Nanobody design against an actinomycete glyoxalase-like protein

This site on a glyoxalase-like domain-containing protein from Actinomycetes posed a problem of mixed chemistry. One helix offered charged side chains beside an alanine and a tryptophan. Another ended in an aspartate and a run of very small residues, leaving a partner mostly backbone to work with. A binder had to suit both surfaces at once. All structures and outcomes here were computed, and none was measured experimentally.

Target sequence: MTFAVDPEASARWWGEVLNVPVNLDVDGDSVYAWVMVAGVEYGWHQADDERNPRGRSPVVYWAVDDLDAARKHLLDAGAVHHRGPLQVAPSRRICQLIDPFGTCVGLEGP

Starting nanobody sequence: QVQLQESGGGLVQAGGSLRLSCAASGSTVSDSVITWYRQAPGKQREWVATMNKAGKPIYASSVEGRFTLSRDNAKNTVYLQMNSLKPEDTAVYYCNLRTDYRSYWGQGTQVTVSS

Co-folded model of the target and the binder:
């Protein structure tokens, strides 16, 4: 779960990139948005300065079949290079990108 | 170096239309990702819409159906057609151009929607 200024915007961009439906849960002034990818929930909760401030979040890594193809897909959709690619094993590389909302995302794969 | 110039902002009554332009130099819009953001006074910057390199747009839900992105490669310009404007659309609108490694910003253009 990631704290975001605009959870619906983040989920909408990622839903398009991942080609999955976006889900919303609105409870009063709180918004939670999420997508399901291969049975795993990836979600954004609304941040604010007092109750849920944007803090440092762990970098979520996505396992991919082809790192170069996945990286290019995200760059073409509006992410920006951050780090890597870095070879960490004979058939495993990692990299990091920044999405249009300032969130760092990782990719891992051959 | 890459420069972006937004234009087309102004004062309009609710229900009206404006077309914003983002003209680029130093980079080609068809090789880049163009994003519009907006920021109202005292609020965080809000994502509005992104045109990917293939020219496919993605919109924030608050503007989908009312705003349309388009691209003119000959003029190296991206447009944001804004219809059915509401007072909550009032903001400074910024164009952002992303290459693989860098992000560039324009100076912004003010849109004010009166009721």
């Amino acid at each position: 779960m990631t704290f975001a200024v605009d959870p619906e915007a983040s989920a909408r961009w990622w839903g398009e990139v991942l080609n999955v439906p976006v889900n919303l849960d609105v409870d009063g002034d709180s918004v939670y948005a999420w997508v399901m990818v291969a049975g795993v929930e990836y979600g954004w909760h609304q941040a604010d300065d007092e109750r849920n401030p944007r803090g440092r979040s762990p970098v979520v890594y996505w396992a991919v079949d082809d790192l170069d193809a996945a990286r290019k897909h995200l760059l073409d959709a509006g992410a920006v290079h951050h780090r890597g690619p870095l070879q960490v094993a004979p058939s495993r590389r990692i990299c990091q990108l920044i999405d249009p909302f300032g969130t760092c995302v990782g990719l891992e794969g051959p | 170096q890459v420069q972006l110039q937004e234009s087309g902002g102004g004062l309009v009554q609710a229900g009206g239309s404006l077309r914003l332009s983002c003209a680029a130099s130093g980079s080609t819009v068809s090789d880049s990702v163009i994003t519009w953001y907006r920021q109202a006074p005292g609020k965080q910057r809000e994502w509005v819409a992104t045109m990917n390199k293939a020219g496919k747009p993605i919109y924030a839900s608050s503007v989908e159906g009312r705003f349309t992105l388009s691209r003119d490669n000959a003029k190296n310009t991206v447009y944001l057609q804004m219809n059915s404007l509401k007072p909550e659309d009032t903001a400074v609108y910024y164009c952002n151009l992303r290459t693989d490694y860098r992000s560039y910003w324009g100076q912004g253009t003010q849109v004010t929607v009166s009721s």

Numbering is sequential along each chain and follows no antibody scheme. In the starting model, the binder's framework and CDR2 met the target helix running from Glu8 to Glu16. Binder Val33 and Lys53 sat against target Asp76, while CDR3 reached target Val80, His81 and Pro100. This design served as the current lead until a mutant outranked it.

Swapping in V33P in CDR1 and S103R in CDR3 was predicted to strongly disfavor binding. Binder Val33 had rested on target Asp76, Ala77 and Gly78, whereas binder Ser103 had no lasting partner. The mutant could not be placed reliably on the target, so its contacts offered no explanation and neither swap could be blamed alone.

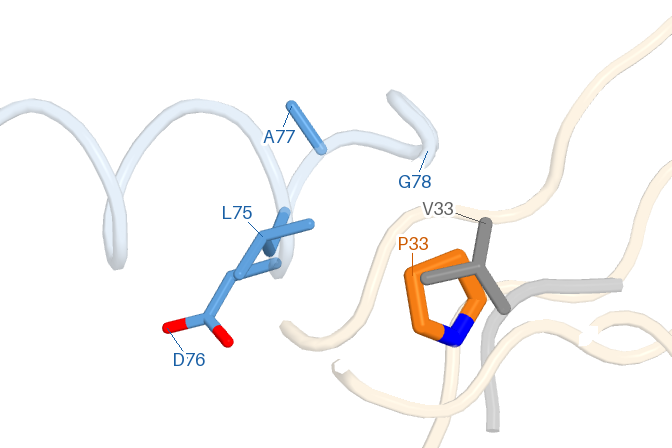
V33P beside target Leu75, Asp76, Ala77 and Gly78, with the old side chain gray, the new one orange and target residues blue. In every panel, a dashed line is a polar contact in that particular model; some don't hold up in repeat predictions, and the text doesn't count them.

The effect of S32N in CDR1 with N52T in CDR2 was better predicted binding. Binder position 32 stayed out of steady contact. Binder Asn52 had only grazed target Asp76 and Ala77, but Thr52 settled against Ala77, and binder Ile58 gained contact with target Trp13. Threonine's methyl group may suit the small, nonpolar alanine, though the swaps were not separated. Both entered the current lead.

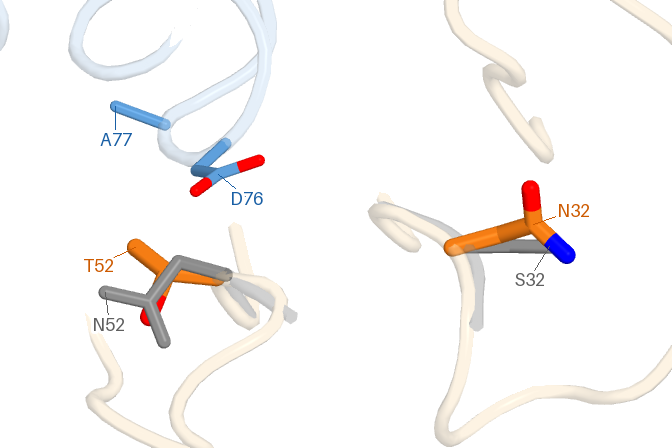
N52T and S32N, shown with target Asp76 and Ala77.

As for K53Y in CDR2, the mutant was predicted to bind far worse. Binder Lys53 had lain against target Asp76, forming a salt bridge and a hydrogen bond between backbones. With tyrosine, no credible complex emerged. A bulky, neutral ring probably fitted this acidic helix end less well than a flexible, positive chain, and Lys53 stayed.

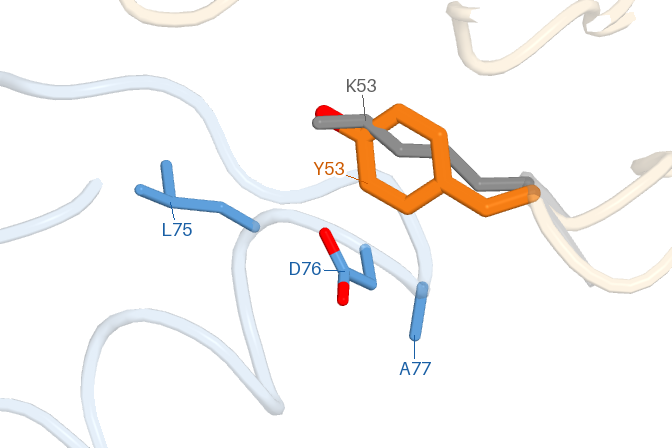
K53Y laid onto the earlier design's pose, near target Leu75, Asp76 and Ala77.

I read V33P combined with the CDR3 swaps T99G and S103R as a large loss for predicted binding. Binder Thr99 had only brushed target Ala79 and Val80, so it had little direct contact to give up. The binding orientation was again uncertain: adding glycine had not rescued the other two swaps. The current lead stood.

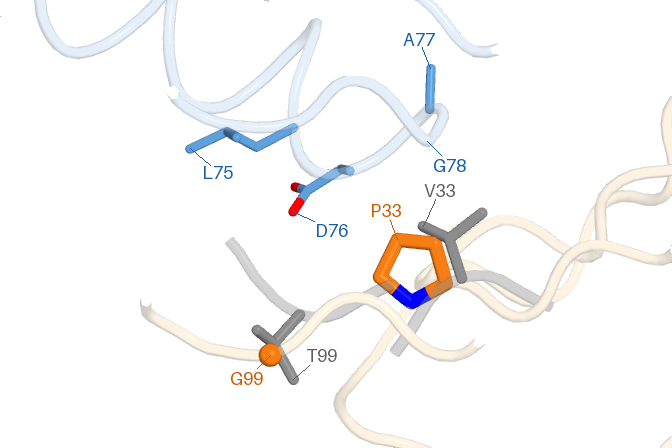
V33P and T99G, shown with target Leu75 through Gly78.

Altering CDR3 by R98A loosened the modelled grip. Binder Arg98 had hydrogen bonded to the backbone of target Gly78 and lain across Gly78, Val80 and Pro100. Alanine held none of these. Binder Val33 also lost target Ala77, and binder Asp100 lost its backbone bond to target His81. The long arginine appeared to anchor the loop in this design, and it was retained.

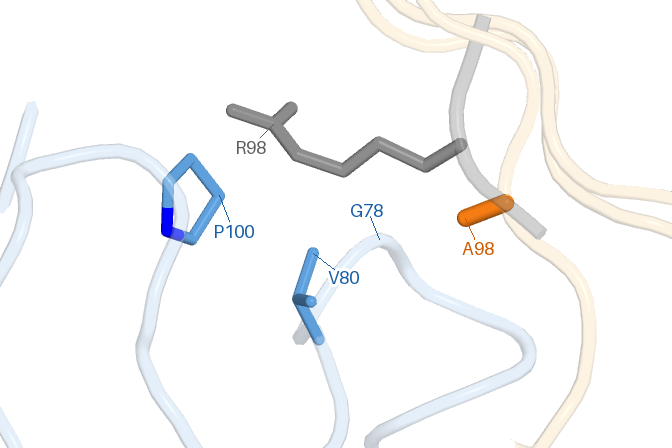
R98A, shown with target Gly78, Val80 and Pro100.

On its own, T99G within CDR3 was predicted to favor binding. Glycine skimmed target Ala79 and Val80 much as threonine had. Elsewhere, a close approach between the negative charges of binder Asp100 and target Asp76 disappeared, as did the packing of binder Ser61 on target Glu8. Glycine's backbone freedom may have let the loop ease that repulsion. This mutant became the current lead.

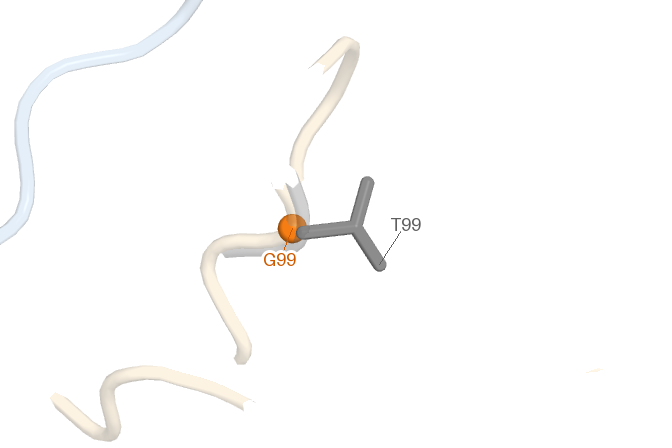
T99G, with no target residue close enough to be drawn.

The joint effect of N32S, T52N and G99D was far weaker computed binding. The first two swaps restored the starting residues: Ser32 had no steady partner, and Asn52 gave up threonine's packing on target Ala77. Binder Asp99 lost even glycine's faint contacts. A less flexible, more acidic CDR3 may have added to the cost, but the shares could not be separated. None was kept.

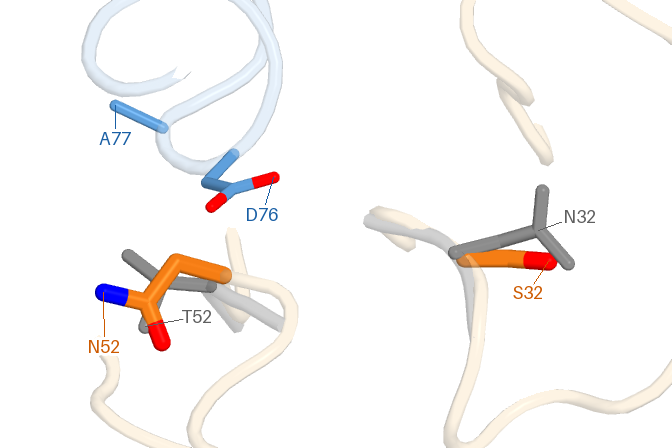
T52N and N32S, shown with target Asp76 and Ala77.

As for V33P alone, predicted binding ended up about the same. Proline covered target Asp76, Ala77 and Gly78 as valine had, suggesting that either compact, nonpolar residue fitted there. Binder Arg98 slipped off target Val80 and Pro100, and binder Lys53 approached the like charge of target Lys72, without a clear net cost. The current lead kept valine.

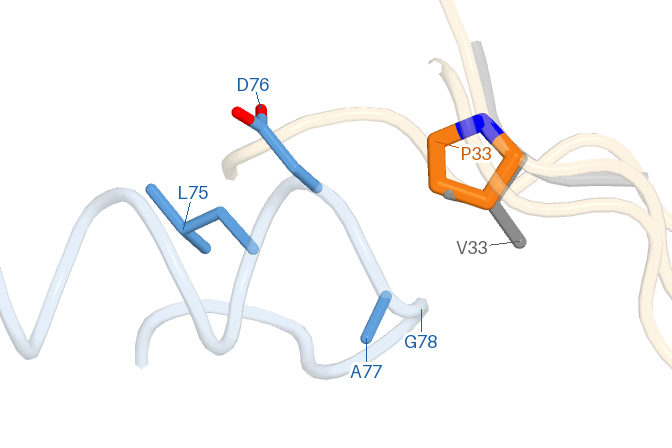
V33P beside target Leu75, Asp76, Ala77 and Gly78.

The way I saw it, V33P, R98A and S103R together were a gain for predicted binding, and all three joined the current lead. Binder Pro33 kept valine's contacts, and Ala98 touched only target Gly78. Binder Arg103, replacing an idle serine, hydrogen bonded to the backbones of target Gly78 and Asp99 and leaned on Val80, largely inheriting Arg98's role. The gain came although binder Lys53 lost its salt bridge to target Asp76 and neared target Lys72.

This mutant differed from the earlier V33P, T99G and S103R mutant only by R98A. A swap that had hurt alone therefore helped once Arg103 was present, plausibly because two arginines would crowd and repel each other over the same backbone carbonyls.

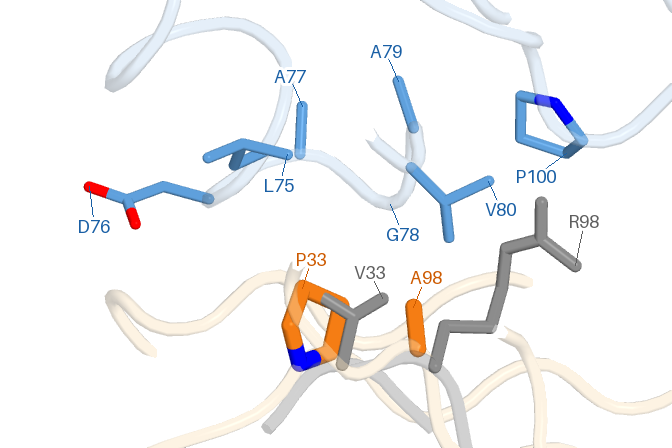
V33P and R98A, shown with target Leu75 through Val80 and Pro100.

The binder was next altered by T52K and R103H, and its modelled grip loosened sharply. Binder Lys52 kept contact with target Ala77 and formed a salt bridge with target Glu16, but binder Lys56 lost its own bridge to that glutamate. Binder His103 still touched target Val80 but made neither backbone bond, and binder Tyr101 lost a hydrogen bond to target Arg71. The new salt bridge seemed merely to displace an old one. Both swaps were dropped.

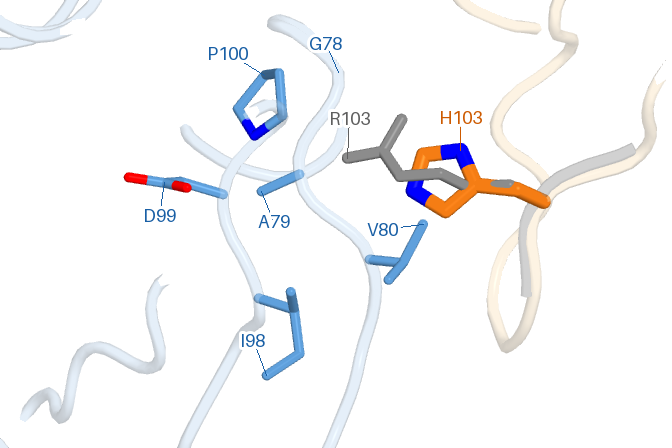
R103H, shown with target Gly78 through Val80 and Ile98 through Pro100.

The single swap R103K within CDR3 was predicted to strongly disfavor binding. Lysine preserved the positive charge and the contact with target Val80, yet the bonds to the backbones of target Gly78 and Asp99 vanished, along with binder Tyr101's bond to target Arg71. Charge alone was evidently insufficient. Arginine's flat guanidinium group can donate hydrogen bonds across a wider span than lysine's amine, which probably mattered here. Arg103 stayed.

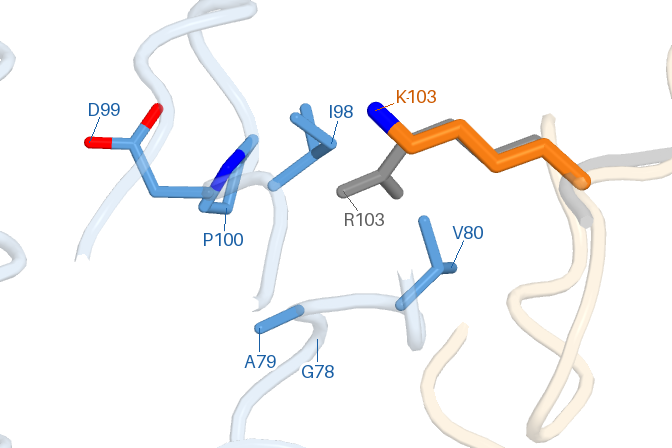
R103K, shown with target residues including Gly78, Val80 and Asp99.

The effect of T52L with A98R was a steep fall in predicted binding. Binder Thr52 and Ala98 had sat against target Ala77 and Gly78, respectively, and with the larger residues no dependable arrangement was found. Leucine may have been too bulky, but this mutant also paired Arg98 with Arg103, as two earlier unplaceable mutants had. The current lead was unchanged.

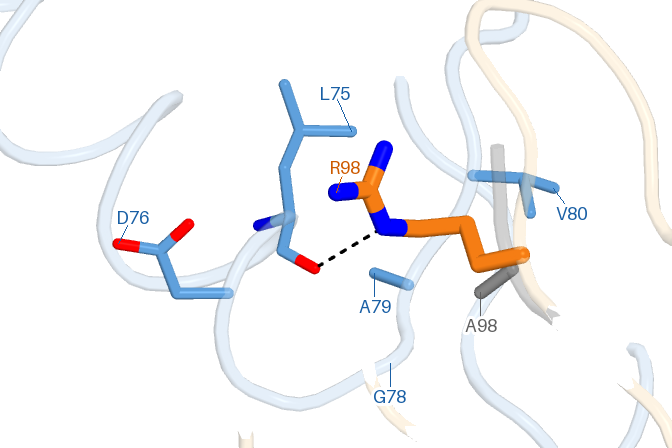
A98R, shown with target Leu75, Asp76, Gly78, Ala79 and Val80.

As for I34M in CDR1, the mutant was expected to bind about as well as the current lead. Neither residue made sustained contact with the target. This position usually faces a nanobody's core, where one hydrophobic side chain can often replace another. Isoleucine remained.

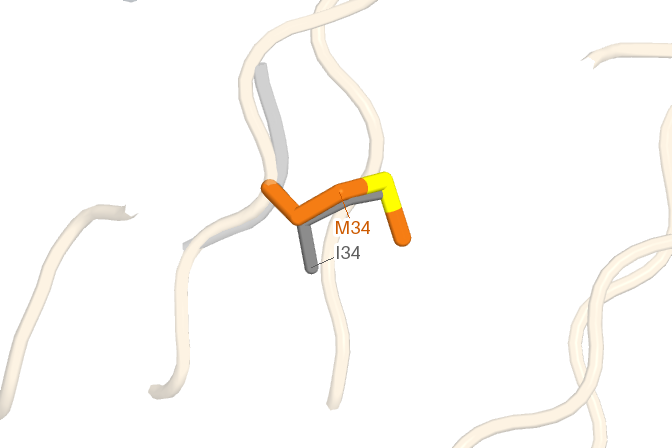
I34M, with no target residue near enough to be drawn.

I counted G99D, Y101F and R103A, all in CDR3, as a large predicted loss. Binder Asp99 only grazed target Leu75. Binder Phe101, lacking tyrosine's hydroxyl, lost the bond to target Arg71 and scarcely reached His81, while binder Ala103 retained just a trace of contact with target Val80. Binder Ala98 left target Gly78, and binder Asp100 traded its backbone bond with target His81 for a salt bridge to Lys72. The loop seemed to have come unseated, with no single swap isolated as the cause. None was carried forward.

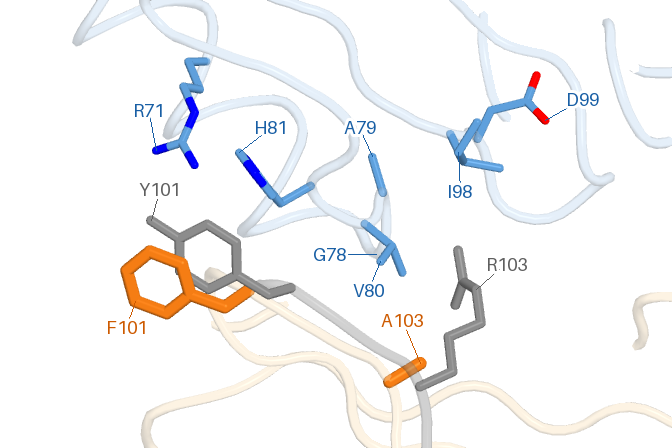
R103A and Y101F, shown with target residues including Arg71, Gly78, Val80, His81 and Asp99.

Altering CDR3 by D100W and Y101L loosened the computed grip. Binder Trp100 preserved the backbone bond to target His81 and added packing against target Arg71. Binder Leu101 still touched His81 but could not replace tyrosine's hydrogen bond to Arg71. The extra packing may not have repaid the lost polar contact, and neither swap was kept.

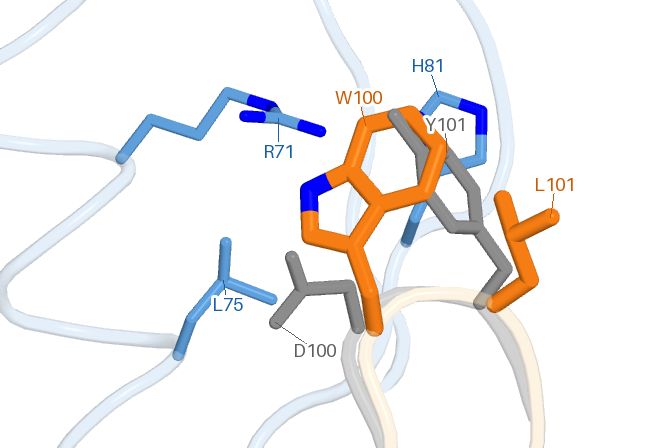
D100W and Y101L, shown with target Arg71, Leu75 and His81.

Placing A98V and D100Y within CDR3 was predicted to strongly disfavor binding. Binder Ala98 had touched target Gly78, and binder Asp100 had paired its backbone with target His81. The mutant gave no trustworthy complex, so crowding by the larger side chains remained only a guess. Both swaps were set aside.

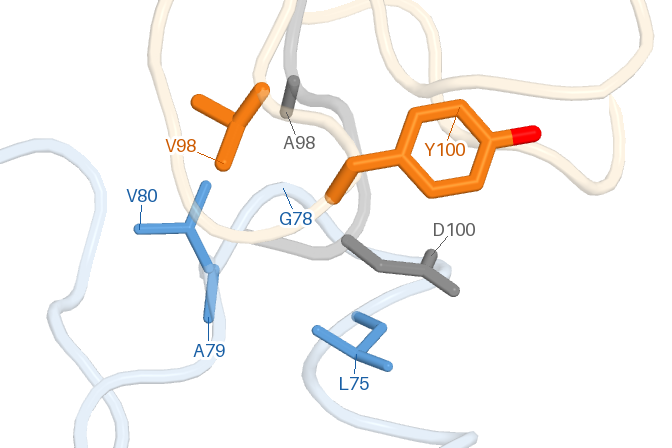
A98V and D100Y laid onto the earlier design's pose, near target Leu75, Gly78, Ala79 and Val80.

The best design overall carried S32N, V33P, N52T, R98A, T99G and S103R. Its predicted binding was far better than that of the starting nanobody, although confidence in the modelled interface was only moderate.

Final nanobody sequence: QVQLQESGGGLVQAGGSLRLSCAASGSTVSDNPITWYRQAPGKQREWVATMTKAGKPIYASSVEGRFTLSRDNAKNTVYLQMNSLKPEDTAVYYCNLAGDYRRYWGQGTQVTVSS

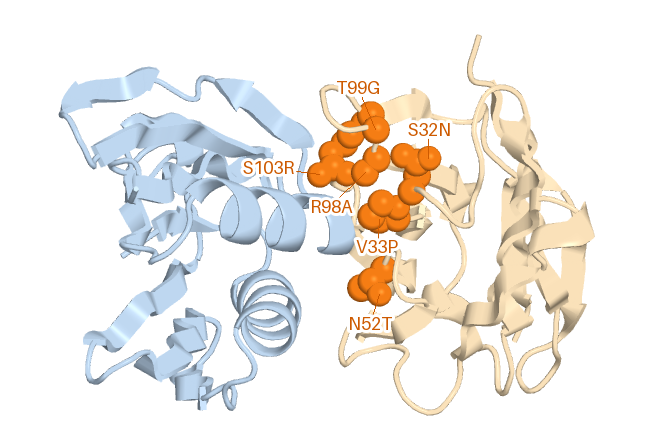
The whole final complex, with the target pale blue, the binder pale orange and side chains that differ from the start as orange spheres.

For this target, the predictions favored a single CDR3 arginine reaching the backbone around target Gly78. It served best at binder position 103, where it also bonded to the backbone of target Asp99, with a small alanine at binder position 98. They also favored a flexible glycine at binder position 99. Binder Asp100's backbone bond to target His81 and binder Tyr101's bond to target Arg71 looked worth preserving, though neither residue was swapped alone. At the helix end around target Asp76 and Ala77, the preferred binder residues were compact proline or valine at 33, threonine at 52 and lysine at 53.

The remaining interface came from binder residues that were never varied. Lys56 and Glu64 complemented the charges of target Glu16 and Arg12, Trp47 covered target Ala9 and Phe101, Ile58 met target Trp13, and Tyr37 bonded to the backbone of target Pro100. The predictions argued against arginines at both binder positions 98 and 103, lysine in place of Arg103, and tyrosine at 53. Less directly, through combined swaps, they also disfavored histidine or alanine at 103, aspartate at 99, long side chains at 52, and new contacts bought at the expense of CDR3's hydrogen bonds.